Client: The target is a bacterial Gfo/Idh/MocA family protein, with this sequence: MNRIRIGAIGTGGFGLFALQQFLQVDGAELVAMAGTHREAALAVARRFGLSENIEVENLIQLDQVDLVYIATPPFLHYGQVRAALDAGKHVICEKPLALSLAQADELLQLARARDLLCVANLMQRYNPLFEAVRQLINSNVIGECLHG

The starting minibinder is: DIIEKTADAEYFPFDEDLAIIMVEVEGKTHFVALENAEFDENLNLLEKDLIITFEDDETGQLYRVKIKKLRKLEF

A model of the two together, with the target as the first chain:
């Protein structure tokens, strides 16, 4: 069975709820957390045996991370999404993906060019994101994308 | 110096014995871990008369909150 290893960034509030939902997908695994020192996030990190002092930049570069979930304040999204895509990682990012349409278009073009998932999470619409994660987990061929 | 409150709250299970409590106190939403949580087969939290103690992550203010109504957060 294929699996997807998730690194979570900035998940100290509502991002924890979304993260819990992603982890219900068979094959999804939380392997790293960074970008918040809030008590609830630290409790989750301890529960999963994860380090609580990994820098965001280092998390993005980890070979054991396949997908980065980003729930930081919106002004950080463009840079963090860009860095994750440059590092060859799939991305799920809390809305908005970027502060401008031009930046968002740039990120989506980069993701398509590299055959990577790059989607914005809408709190009310988790079902489409579950299907995207499931398709990544079940894919045996690099290059299957959300256009199916 | 602990500020005592009574509040409604929401929660979601995170793992087999971990719940995250979402509570608003003095206009700010706090996310508080409840460890060693017990759930029924439908993931409803079994704890009754819940009292949580936590620290505001920005100010350091300690709160003790008696939860009046606790509802599971669902989509």
């Amino acid at each position: 069975m294929n699996r997807i290893r998730i690194g979570a960034i900035g998940t100290g509030g509502f991002g924890l709820f979304a993260l819990q939902q992603f982890l219900q997908v068979d094959g999804a695994e939380l392997v790293a957390m960074a970008g918040t020192h809030r008590e609830a996030a630290l409790a989750v990190a301890r529960r999963f045996g994860l380090s609580e002092n990994i820098e965001v930049e280092n998390l993005i570069q980890l070979d054991q991370v396949d997908l980065v979930y980003i729930a930081t304040p919106p002004f950080l999204h463009y840079g963090q999404v860009r860095a994750a895509l440059d590092a060859g990682k799939h991305v799920i990012c809390e809305k908005p993906l970027a502060l401008s349409l031009a930046q968002a278009d740039e990120l989506l073009q980069l993701a398509r060019a590299r055959d990577l998932l790059c989607v914005a999470n809408l709190m009310q619409r988790y079902n489409p994101l579950f299907e995207a994660v499931r398709q990544l987990i079940n894919s045996n061929v690099i290059g299957e994308c959300l256009h199916g | 110096d602990i500020i005592e409150k009574t509040a409604d709250a929401e929660y979601f299970p995170f793992d087999e014995d971990l719940a995250i409590i979402m509570v608003e106190v003095e206009g700010k939403t706090h996310f508080v871990a409840l460890e060693n949580a017990e759930f029924d087969e439908n993931l409803n939290l079994l704890e009754k008369d819940l009292i949580i103690t936590f620290e505001d992550d920005e100010t350091g203010q300690l709160y003790r909150v008696k939860i009046k109504k606790l509802r599971k957060l669902e989509f």

Consultant: All structures and effects on binding here are computed estimates, and none has been tested by experiment.

Client: What happens in the first trial, with leucine in place of the binder's Phe14?

Consultant: Predicted binding is weaker. From the binder's second strand, Phe14 rests against a largely hydrophobic patch formed by the target's Leu16, Leu19, Gln20, Leu23, Val44 and Phe48. With leucine, the complex cannot be modeled reliably, perhaps because the smaller side chain fills the patch poorly.

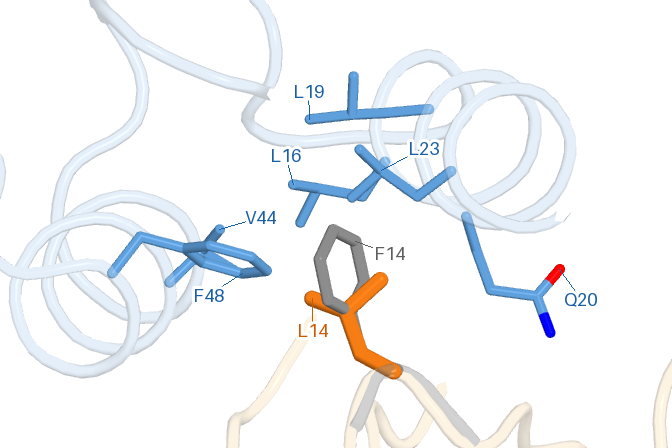
Leucine (orange) in place of binder Phe14 (gray), with target Leu16, Leu19, Gln20, Leu23, Val44 and Phe48 in blue. These views use one predicted model apiece and draw its polar contacts as dashes; the discussion ignores those that don't recur across predictions.

Client: And aspartate in place of the binder's Glu58?

Consultant: This is predicted to be beneficial. Glu58, in a loop, has no consistent partner, whereas aspartate forms a salt bridge with target Arg38, so the shorter side chain seems to position the charge better. Binder Asp57 also gains a hydrogen bond to the backbone of target Glu39, and binder Phe75 reaches target Gln21, while binder Ile20 leaves target Ala40. This becomes the parent sequence, the design on which further substitutions are made.

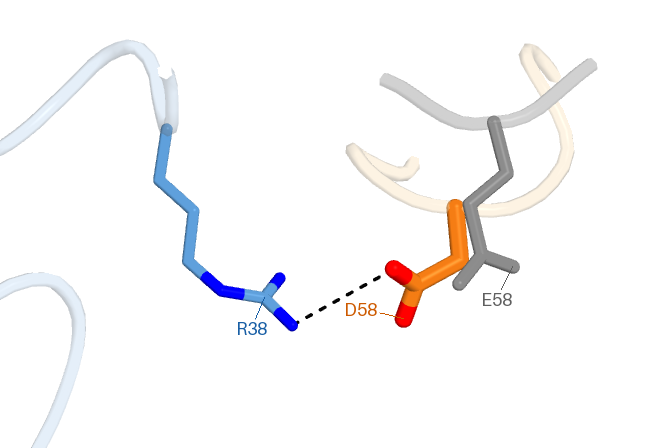
Aspartate in place of binder Glu58, with target Arg38.

Client: With Asp58 present, how does leucine in place of binder Phe14 fare?

Consultant: Predicted binding is much weaker. Leucine keeps the target's Gln20 and Val44 but loses Leu16, Leu19, Leu23 and Phe48, which suggests that spanning the patch takes a broad ring. Phe14 stays.

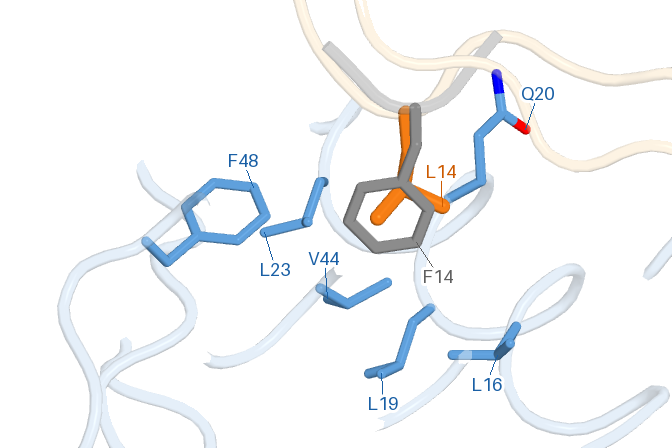
Leucine in place of binder Phe14, with target Leu16, Leu19, Gln20, Leu23, Val44 and Phe48.

Client: What about alanine in place of binder Asp58?

Consultant: That is predicted to be strongly deleterious. Alanine cannot form the salt bridge with target Arg38, and no dependable binding arrangement emerges. A well-placed carboxylate appears to matter here, so Asp58 remains.

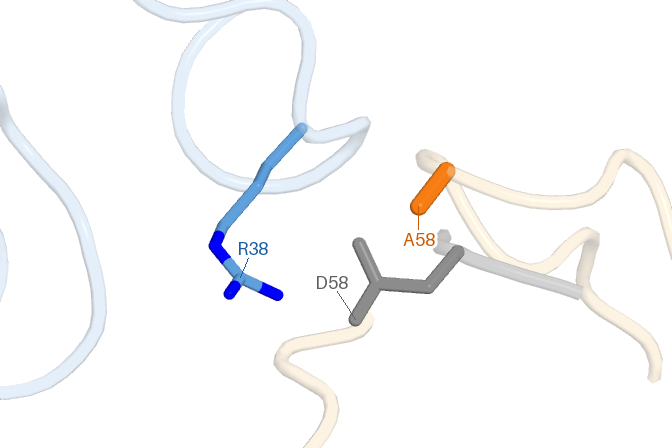
Alanine in place of binder Asp58, with target Arg38.

Client: Next door, what does lysine in place of binder Asp57 do?

Consultant: It makes predicted binding much weaker. Asp57 lies against target Arg38, pairs with its charge and hydrogen bonds to the target's Glu39 backbone. Lysine would bring a positive charge beside that arginine, though its placement is uncertain in the model. It is discarded.

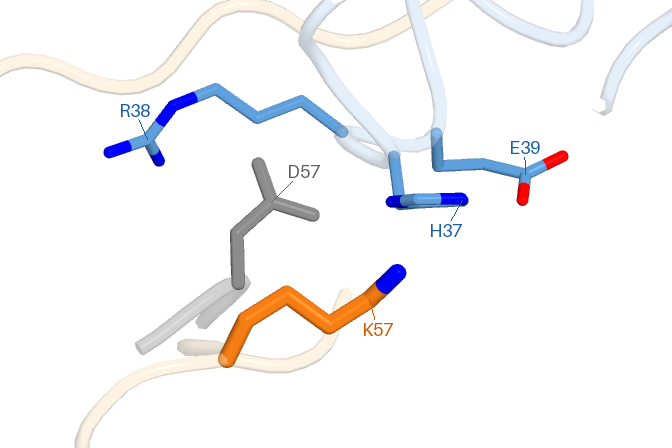
Lysine in place of binder Asp57, laid onto the parent's pose, with target His37, Arg38 and Glu39.

Client: How about tyrosine in place of binder Phe12?

Consultant: The substitution is predicted to be strongly deleterious and is dropped. Phe12, on the second strand, nestles against the target's Leu16, Phe17 and Gln20. Tyrosine adds only a hydroxyl, yet yields no trustworthy complex. This mostly nonpolar spot may accommodate a polar group badly.

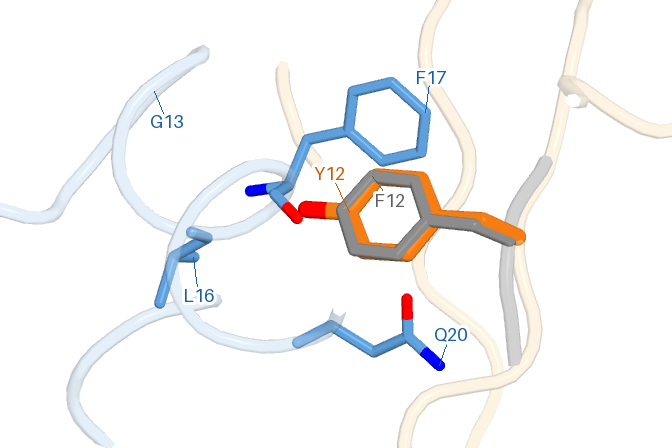
Tyrosine in place of binder Phe12, with target Gly13, Leu16, Phe17 and Gln20.

Client: And glutamine in place of binder Asp57?

Consultant: Predicted binding is much weaker, so Asp57 stays. Glutamine can hydrogen bond but cannot form a salt bridge with target Arg38, and the model finds no secure placement. Losing the negative charge, even without reversing it, may be enough to explain this.

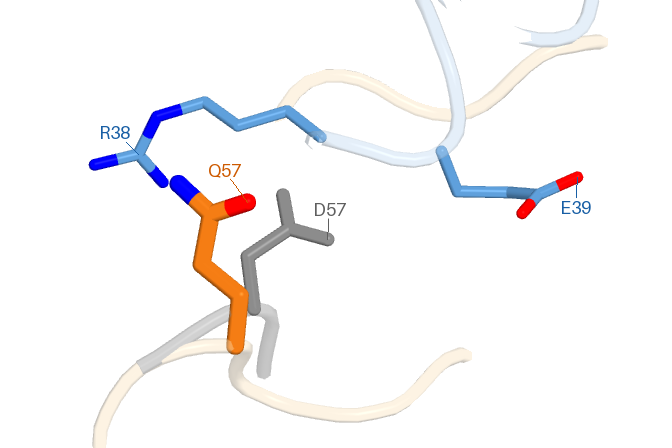
Glutamine in place of binder Asp57, laid onto the parent's pose, with target Arg38 and Glu39.

Client: What follows from methionine in place of binder Glu16?

Consultant: Weaker predicted binding, and the parent sequence stands. Neither side chain at this loop position holds a steady contact with the target. Elsewhere, binder Phe75 gains target Asn127, while binder Asp57 loses its hydrogen bond to the target's Glu39 backbone. That loss could contribute, but the contacts do not show how methionine would cause it.

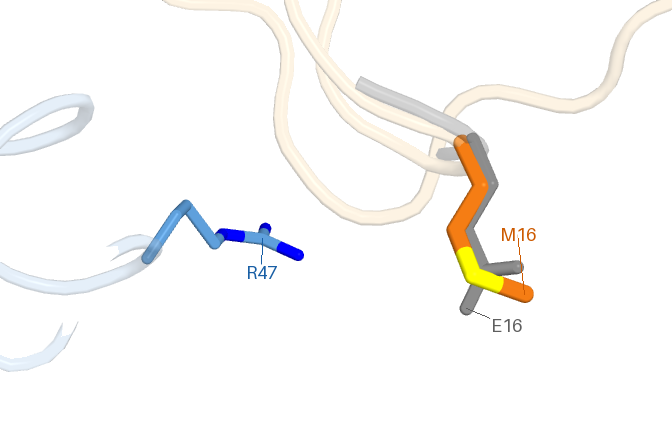
Methionine in place of binder Glu16, with target Arg47.

Client: What about valine in place of binder Phe14?

Consultant: It is predicted to be deleterious and is set aside. Valine retains the target's Val44 and Phe48 but gives up Leu16, Leu19, Gln20 and Leu23. Like leucine, it covers only part of the patch, so being hydrophobic is apparently not enough.

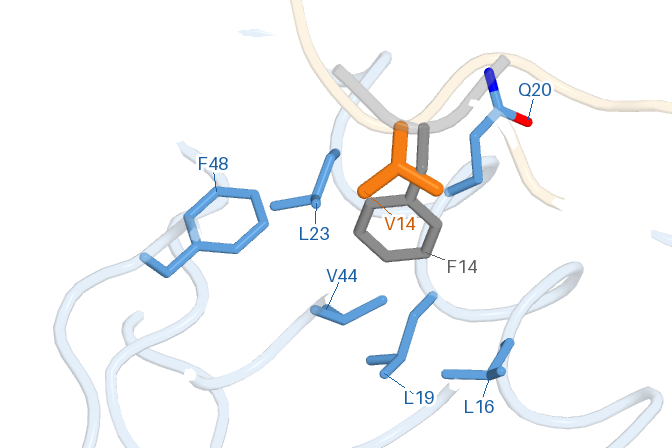
Valine in place of binder Phe14, with target Leu16, Leu19, Gln20, Leu23, Val44 and Phe48.

Client: And leucine in place of binder Ala33?

Consultant: Predicted binding is much weaker, so alanine remains. Ala33, on the fourth strand, just grazes the target's Ala40 and Ala43. The leucine variant gives no credible complex, possibly because the strand lies too near that target helix to admit a larger side chain.

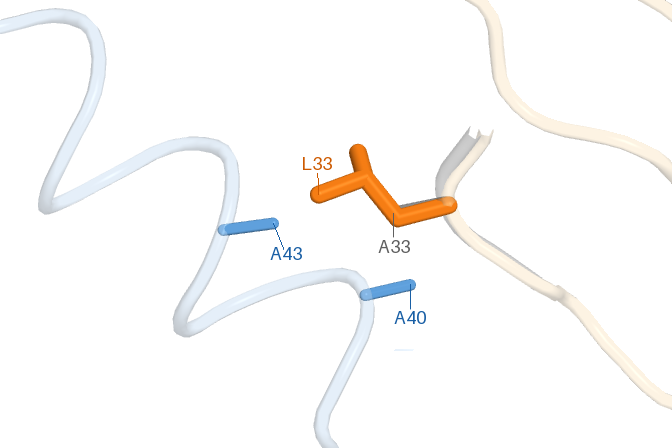
Leucine in place of binder Ala33, laid onto the parent's pose, with target Ala40 and Ala43.

Client: How does alanine in place of binder Glu16 compare?

Consultant: It is predicted to be neutral and is not adopted. Glutamate has no steady partner, and alanine only brushes target Arg47. The charge here seems dispensable, so its removal alone is unlikely to explain the methionine result.

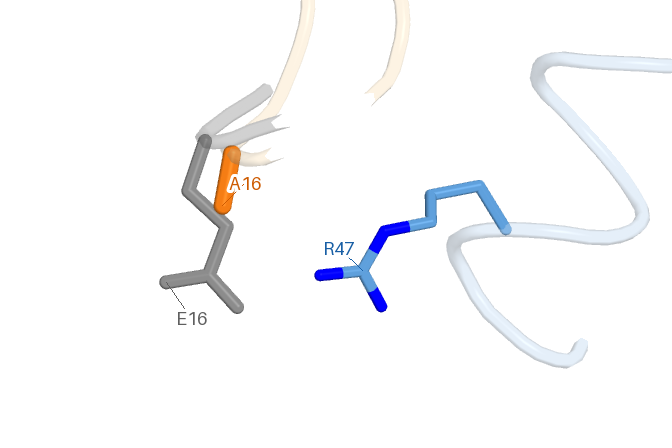
Alanine in place of binder Glu16, with target Arg47.

Client: What does methionine in place of binder Ala33 do?

Consultant: This is predicted to be strongly deleterious, and Ala33 stays. Alanine's light touch on the target's Ala40 and Ala43 gives way to an unreliable model. Methionine is more flexible than leucine, so the similar outcome points to bulk as the likely problem.

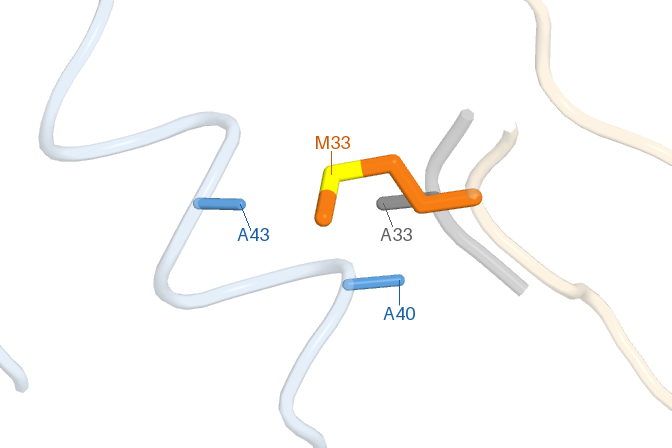
Methionine in place of binder Ala33, with target Ala40 and Ala43.

Client: And histidine in place of binder Phe12?

Consultant: Predicted binding is much weaker. Histidine keeps the target's Phe17 and Gln20 and adds a hydrogen bond to Gln20, but loses Leu16. Binder Ile20 and Phe31 also pick up target Phe17, yet these gains do not compensate. As with tyrosine, a more polar ring seems ill suited, and Phe12 is kept.

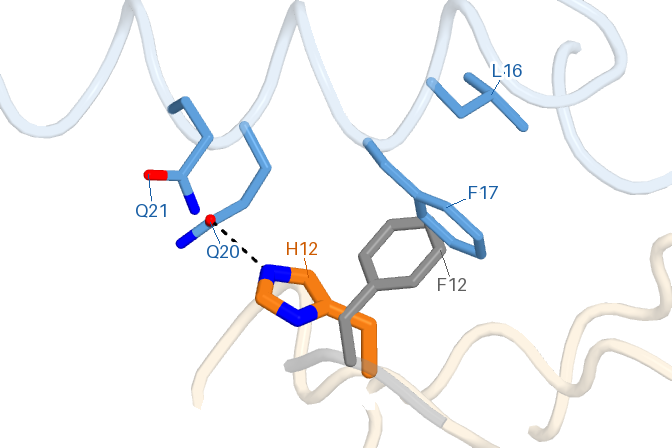
Histidine in place of binder Phe12, with target Leu16, Phe17, Gln20 and Gln21.

Client: What about asparagine in place of Phe75, at the binder's C-terminus?

Consultant: Predicted binding is stronger, and Asn75 joins Asp58 in the parent sequence. Phenylalanine touches the target's Phe17 and Gln21, while asparagine keeps Phe17 and trades Gln21 for Tyr126. A small polar residue may sit more comfortably at this chain end, though the contacts alone do not settle why.

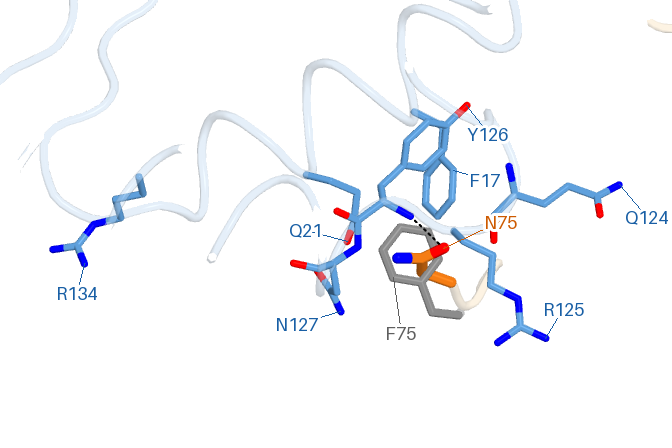
Asparagine in place of binder Phe75, with target residues including Phe17, Gln21, Tyr126 and Asn127.

Client: How does leucine in place of binder Asp57 fare?

Consultant: It is predicted to be strongly deleterious and is not retained. Leucine still leans on target Arg38 but loses both the salt bridge and the hydrogen bond to the target's Glu39 backbone. Together with lysine and glutamine, it suggests that this position needs the carboxylate.

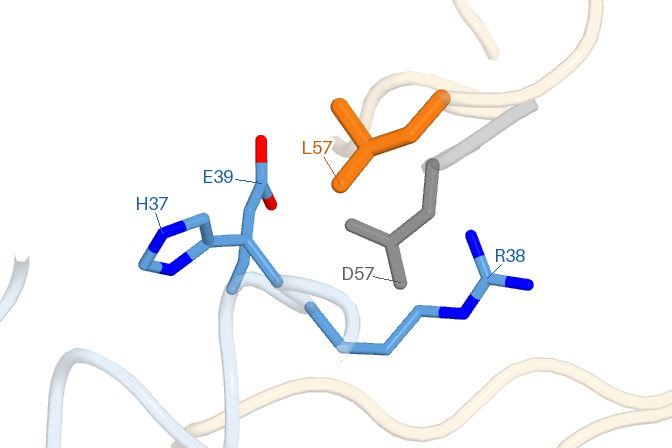
Leucine in place of binder Asp57, with target His37, Arg38 and Glu39.

Client: And tryptophan in place of binder Phe31?

Consultant: Predicted binding is about the same, so Phe31 stays. From the fourth strand, either ring lies against the target's Gly13 and Phe14. There appears to be room for the larger ring, but it finds no new partner.

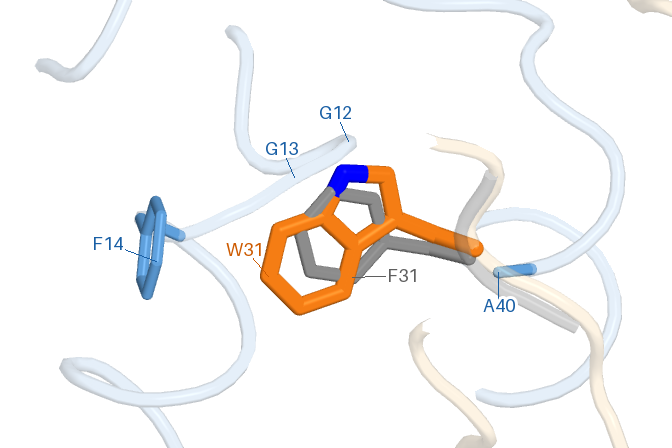
Tryptophan in place of binder Phe31, with target Gly12, Gly13, Phe14 and Ala40.

Client: What happens with asparagine in place of the binder's Phe14?

Consultant: Predicted binding is much weaker, and the substitution is dropped. The ring's broad contact with the patch running from target Leu16 to Phe48 is replaced by an uncertain placement. Asparagine is both smaller and polar, which probably makes it a poor match for that greasy surface.

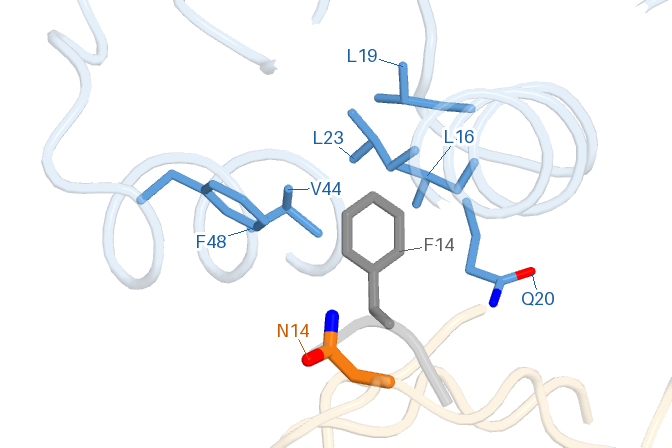
Asparagine in place of binder Phe14, laid onto the parent's pose, with target Leu16, Leu19, Gln20, Leu23, Val44 and Phe48.

Client: What about glutamine in place of binder Met22?

Consultant: That is predicted to be deleterious, so Met22 remains. Both side chains reach from the third strand to the target's Phe14. With the partner unchanged, the likely difference is chemical: methionine's nonpolar thioether suits an aromatic face better than an amide does.

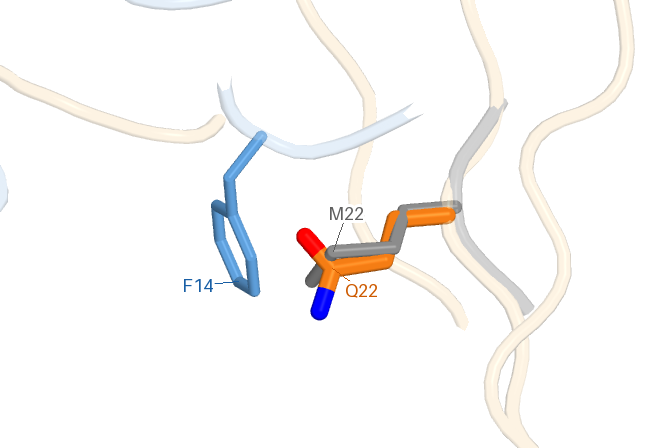
Glutamine in place of binder Met22, with target Phe14.

Client: And tyrosine in place of binder Asn44?

Consultant: It is predicted to be beneficial and enters the parent sequence. Neither residue at this loop position makes a consistent contact with the target, so the contacts do not explain the gain. An indirect effect on the binder's own structure is possible.

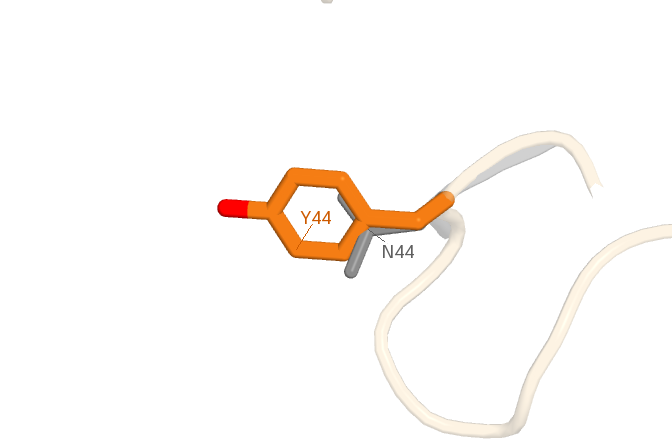
Tyrosine in place of binder Asn44, with no target residue near enough to be drawn.

Client: Which design comes out best overall?

Consultant: The one carrying Tyr44, Asp58 and Asn75. Its predicted binding is much stronger than the starting design's, and its interface is modeled with confidence. Its sequence is: DIIEKTADAEYFPFDEDLAIIMVEVEGKTHFVALENAEFDENLYLLEKDLIITFEDDDTGQLYRVKIKKLRKLEN

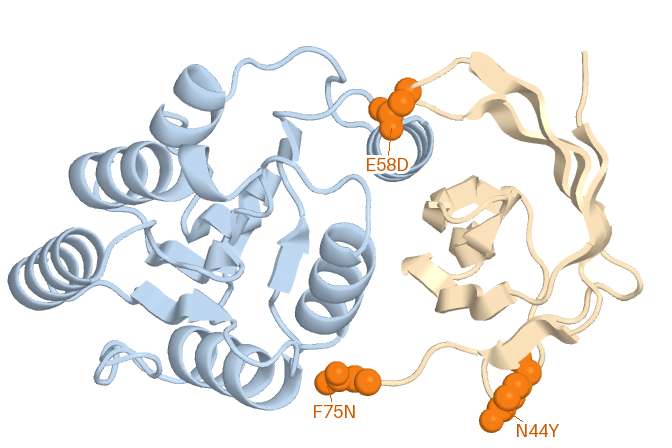
The final complex, with the target pale blue, the binder pale orange and the side chains that differ from the start as orange spheres.

Client: So what does this target want from a binder?

Consultant: The predictions favor a hydrophobic core flanked by acidic residues. In the core, they favor phenylalanine at binder position 14, spanning the patch around target Leu19, Leu23, Val44 and Phe48, and at position 12, against target Leu16, Phe17 and Gln20. Methionine at binder position 22 and phenylalanine or tryptophan at 31 cover the target's Phe14.

At the edge, they favor aspartates at binder positions 57 and 58, both paired with target Arg38. Binder Asp15 and Asp17 pair with target Arg47, and binder Glu35 with target Arg46, although no trial varies them. Asparagine is preferred at binder position 75, where in the final model it touches target Tyr126 and hydrogen bonds to target Asn127. Tyrosine is preferred at binder position 44, for unclear reasons.

On the binder, the predictions argue against smaller side chains at 14, more polar ones at 12 or 22, bulk at 33, methionine at 16, and loss of the negative charge at 57 or 58.